The target is a CopZ zinc binding domain-containing protein from Bacillales.

Target sequence: MKIITLKSMLKPSVLDSLNPSLTHYFYSTKDCDVVYFDTEKKLYLKSEVKVSVHQKDDSSTVPVCYCFSWTKEKIKKYEEQELSPKPLEHIRVNVKADRCGCEVNNPQGSCCMGYVTKYIKSF

Starting minibinder: PNVTRTVVSDYIDVFRELIRRYGKRNPAPYRILRDLYRTLRENGASEELLREFLERAREIVRRAA

All structures and outcomes here are computed rather than measured, with each effect drawn from a comparison of predicted interfaces.

## Variant 1: E17M

E17, on the binder's first helix, lies against target I4. Substituting methionine leaves predicted binding about the same. M17 also rests on I4, which suggests that this contact needs no negative charge. The starting design remains the template, the best design so far and the basis for the next variant.

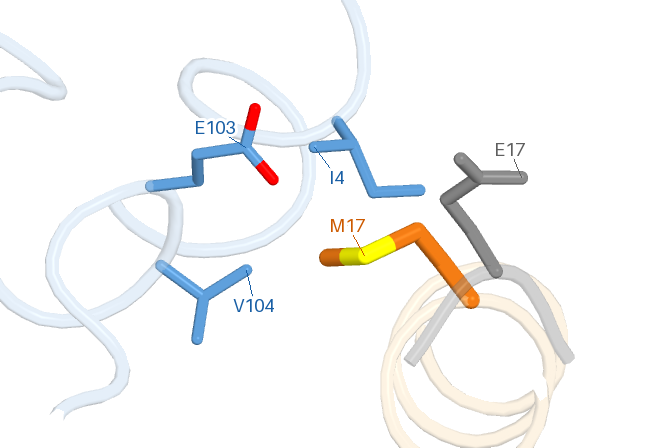
E17M beside target I4, E103 and V104, with the old side chain gray, the new one orange and target residues blue. In every panel, a dashed line is a polar contact in that particular model; only those that persist from model to model count as bonds in the text.

## Variant 2: Y11F

Binder Y11, also on helix 1, contacts target L15. Changing it to phenylalanine is strongly disfavored by the calculation, which no longer places the binder reliably. Only the hydroxyl is removed, so that group appears to matter, although the L15 contact does not explain why.

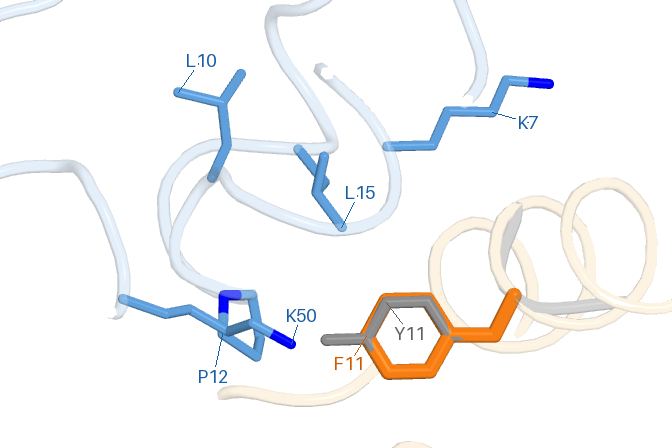
Y11F overlaid on the template's pose, near target K7, L10, P12, L15 and K50.

## Variant 3: Y11E

Here glutamate replaces the same tyrosine beside target L15. The substitution is predicted to impair binding severely, and no dependable complex emerges. A charged, flexible side chain is probably a poor substitute for a phenol ring against leucine.

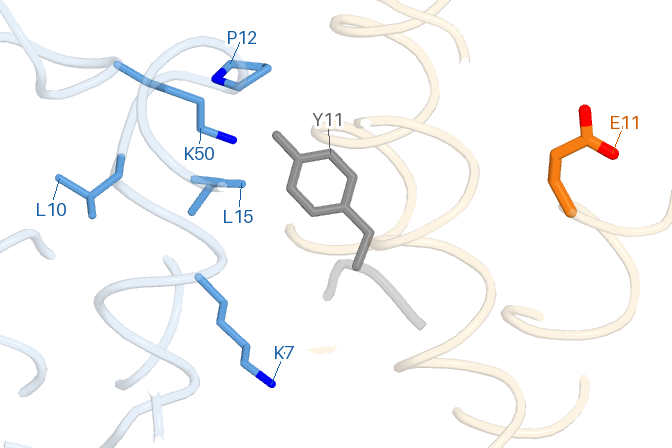
Y11E overlaid on the template's pose, near target K7, L10, P12, L15 and K50.

## Variant 4: A28H

A28, on the binder's second helix, only grazes target D98 and R99. With histidine here, the design is far less likely to bind, by the model. Its placement becomes uncertain, perhaps because a ring needs more room than this target loop leaves.

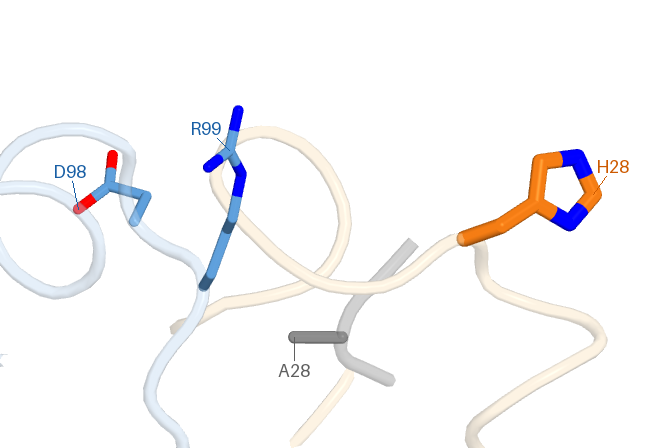
A28H drawn on the template's pose, with target D98 and R99.

## Variant 5: V14I

V14 on binder helix 1 nestles among target I4, K7, S8 and V104. Isoleucine, just a methylene group larger, is expected to reduce affinity sharply. The model finds no convincing arrangement, suggesting that valine already fills the available space.

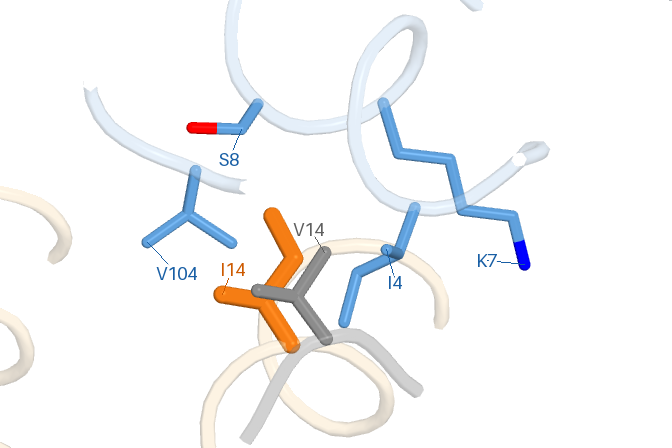
V14I among target I4, K7, S8 and V104.

## Variant 6: D13Q

Binder D13, on helix 1, forms a salt bridge with target K7. Glutamine in its place is heavily disfavored by the calculation, and the binder's position is left unresolved. A neutral amide cannot form an ion pair with lysine, which is the likely cost.

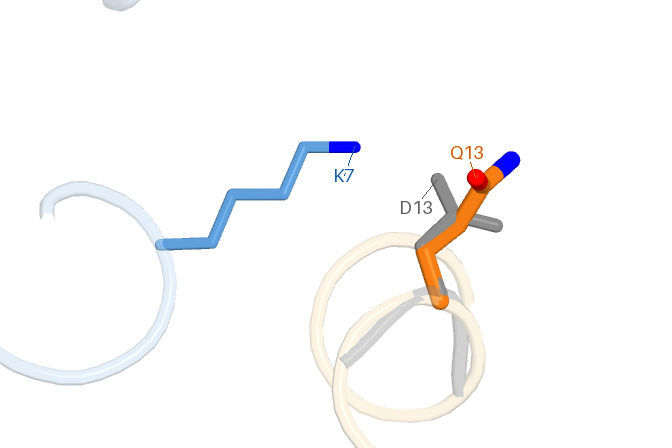
D13Q drawn on the template's pose, with target K7.

## Variant 7: T6H

T6, early in binder helix 1, makes only glancing contact with target D16. Histidine here has little effect on predicted affinity. H6 leans on D16 and hydrogen-bonds to the backbone of target L15, so added contacts need not bring an advantage. The template is unchanged.

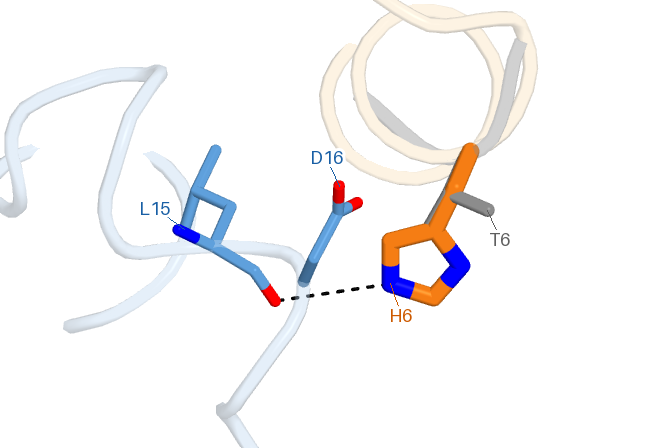
T6H beside target L15 and D16.

## Variant 8: D10Y

D10 on binder helix 1 lies along target K7 and forms a salt bridge with it. Substituting tyrosine is predicted to improve binding. Y10 still touches K7, reaches target L15, L18 and P20, and hydrogen-bonds to the backbone of that L18. Covering this largely nonpolar patch while anchoring the hydroxyl apparently outweighs the lost ion pair. Binder T4 also settles against target D16. This variant becomes the template.

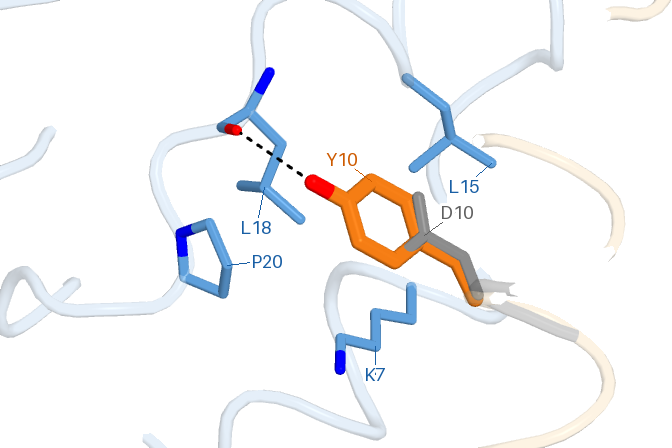
D10Y among target K7, L15, L18 and P20.

## Variant 9: Y10V

Valine now replaces binder Y10, which spans target K7, L15, L18 and P20. By the model, this variant is much less likely to bind, and it has no well-defined position on the target. Valine is probably too short to cover the patch, and it cannot supply the hydrogen bond.

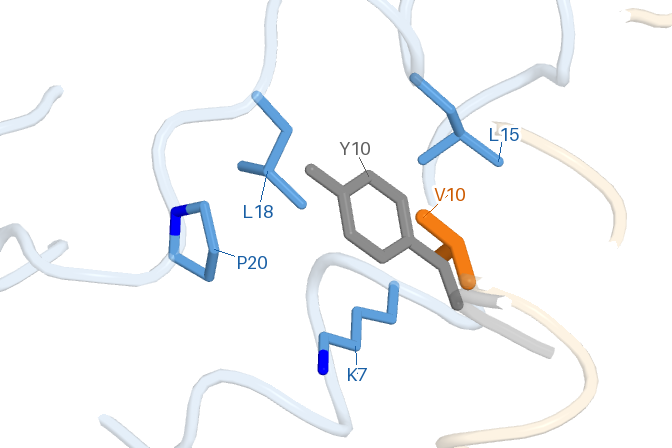
Y10V with target K7, L15, L18 and P20.

## Variant 10: Y10L

Leucine, longer than valine, takes the place of binder Y10 on the same target patch. A large loss of affinity is expected, and the predicted complex is again unreliable. Hydrophobicity alone seems insufficient: leucine offers neither tyrosine's ring and hydroxyl nor the original aspartate's charge.

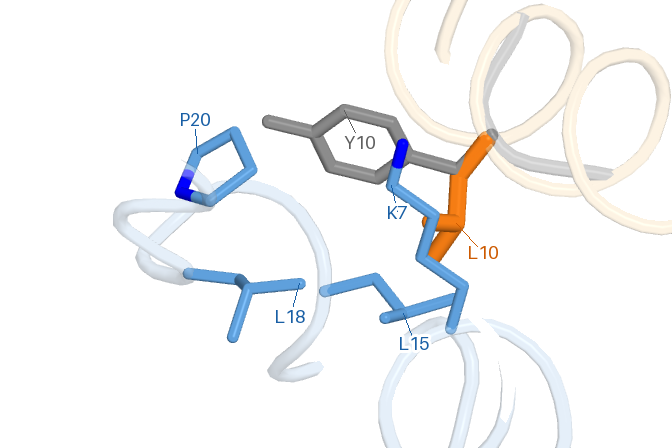
Y10L overlaid on the template's pose, with target K7, L15, L18 and P20.

## Variant 11: R31L

R31 on binder helix 2 hydrogen-bonds to the backbone of target R99. Leucine at this position is favored by the calculation. L31 makes no consistent contact with the target, so contacts do not explain the gain. Removing a positive charge near R99 may help, as may better support for the binder's own fold. The template now carries D10Y and R31L.

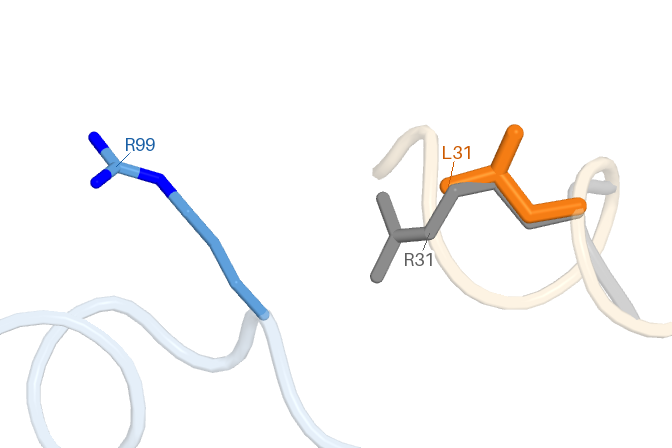
R31L beside target R99.

## Variant 12: I32L

Binder I32, on helix 2, rests against target V104. Its isomer leucine is predicted to impair binding greatly. L32 still touches V104, so no lost contact accounts for the result. The position of the side chain's branch may determine how closely the surfaces fit.

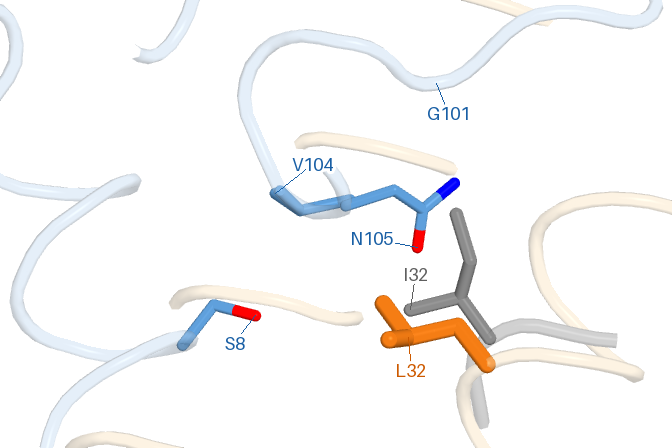
I32L near target S8, G101, V104 and N105.

## Variant 13: A28G

In the current template, binder A28 sits against target R99. Trimming it to glycine is neither favored nor disfavored by the calculation. G28 has no lasting target contact, while binder D13 gains packing against target K7. The alanine methyl group seems dispensable, but the template keeps it.

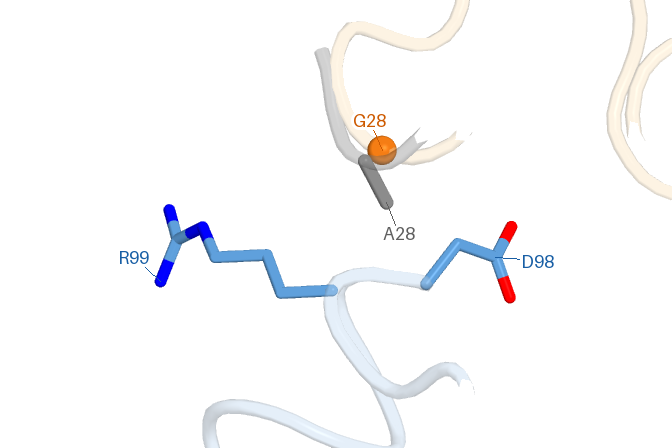
A28G beside target D98 and R99.

## Variant 14: I32R

Arginine replaces binder I32, the nonpolar partner of target V104. This substitution is expected to reduce affinity, though less than leucine does. R32 hydrogen-bonds to target N105 and the backbones of S8 and V104, but approaches the like-charged target K50.

Elsewhere, binder R21 and Y22 gain polar contacts with target D98 and R99 respectively, and binder E17 nears the like-charged target E103. Binder Y10, V14 and Y22 lose their respective packing against target P20, V104 and D98. Repulsion and looser packing plausibly outweigh the new bonds.

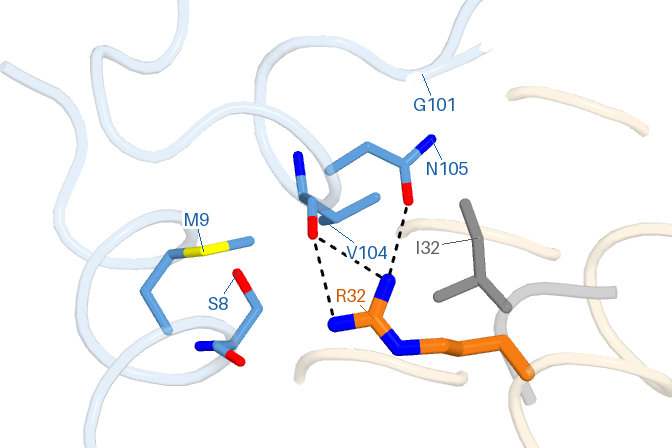
I32R near target S8, M9, G101, V104 and N105.

## Variant 15: A28L

Binder A28, next to target R99, is enlarged to leucine. The calculation strongly disfavors this variant. The binder shifts, L28 finds no stable partner, and binder T4 and V14 lose hold of target D16 and V104 respectively. Taken with histidine and glycine, this suggests that the position has room only for small residues.

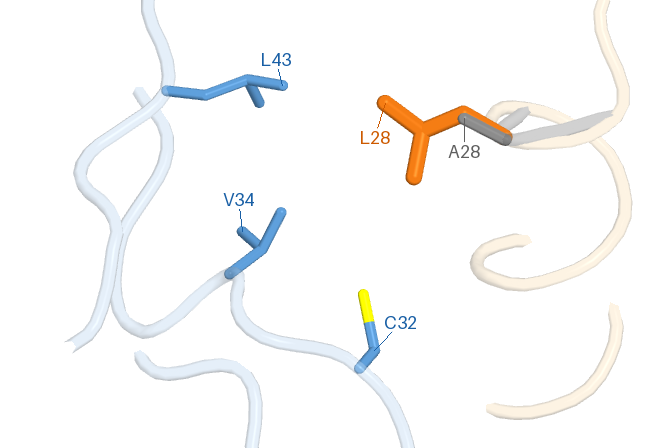
A28L with the template overlaid on the variant's pose, showing target C32, V34 and L43.

## Variant 16: V14R

Arginine is introduced where binder V14 meets target I4, K7, S8 and V104. Predicted affinity falls steeply, and the model cannot settle on a bound arrangement. A site that seems too tight for isoleucine is unlikely to accommodate a long, charged side chain.

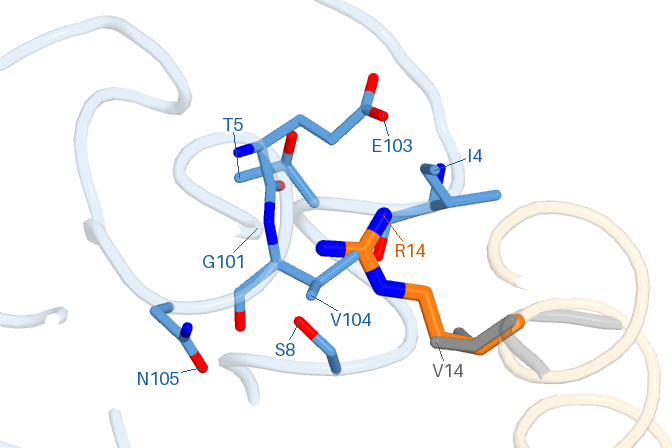
V14R drawn on the template's pose, near target I4, S8, E103 and V104.

## Variant 17: Y22L

Y22, late in binder helix 1, contacts target D98 and hydrogen-bonds to the backbone of target C100. Leucine makes binding far less likely, by the model. The binder moves, leaving L22 just brushing target V34. Binder Y10 parts from target P20, and binder R21 leaves the like-charged target K2. Tyrosine's reach and hydroxyl probably hold this end of the helix in place.

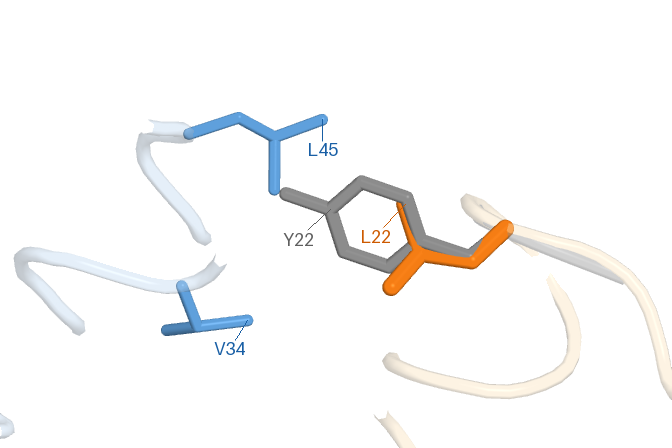
Y22L with the template overlaid on the variant's pose, showing target V34 and L45.

## Variant 18: T4S

T4, in the binder's opening loop, both touches and hydrogen-bonds to target D16. With serine, expected affinity is essentially unchanged. S4 loses the packing but preserves the hydrogen bond, so threonine's methyl group appears to add little. The template retains T4.

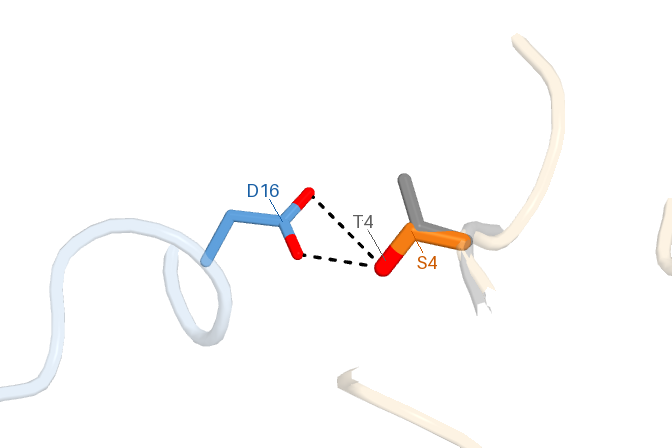
T4S beside target D16.

## Variant 19: L18M

The binder's own L18, on helix 1, lies against target V104. Methionine here is predicted to bind about equally well. M18 touches both V104 and target E103, suggesting some tolerance for another nonpolar shape. The substitution is not carried forward.

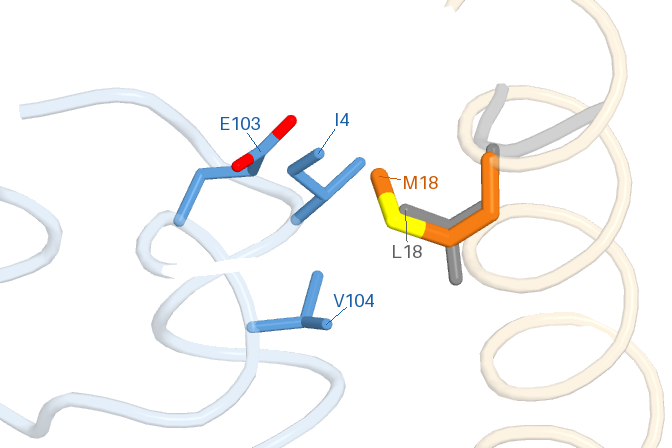
L18M near target I4, E103 and V104.

## What the target wants from a binder

The best design overall combines D10Y and R31L. It is strongly favored over the starting design, and its interface is predicted with confidence.

Final sequence: PNVTRTVVSYYIDVFRELIRRYGKRNPAPYLILRDLYRTLRENGASEELLREFLERAREIVRRAA

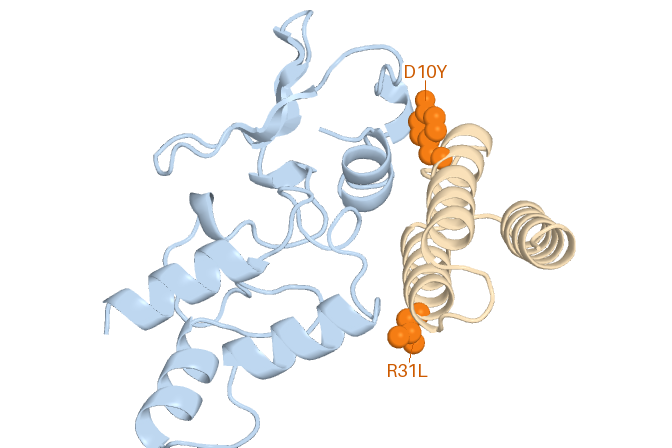
The final complex, with the target pale blue, the binder pale orange and the substituted Y10 and L31 as orange spheres.

The predictions favor tyrosines at binder positions 10, 11 and 22. Y10 covers target K7, L15, L18 and P20, Y11 meets target L15, and Y22 reaches the target loop at D98 and C100. Both Y10 and Y22 combine packing with a hydrogen bond to the target backbone. The same helix does best with aspartate at 13 opposite target K7 and a compact valine at 14.

On binder helix 2, the calculation prefers a small residue at 28, leucine over arginine at 31, and isoleucine at 32 against target V104. Binder positions 4, 6, 17 and 18 each tolerate the one substitution tried, without a clear gain.

The predictions argue against added bulk at 14 or 28, loss of the charge at 13, and leucine or arginine at 32. They also disfavor every tested replacement of the interface tyrosines, even phenylalanine at 11.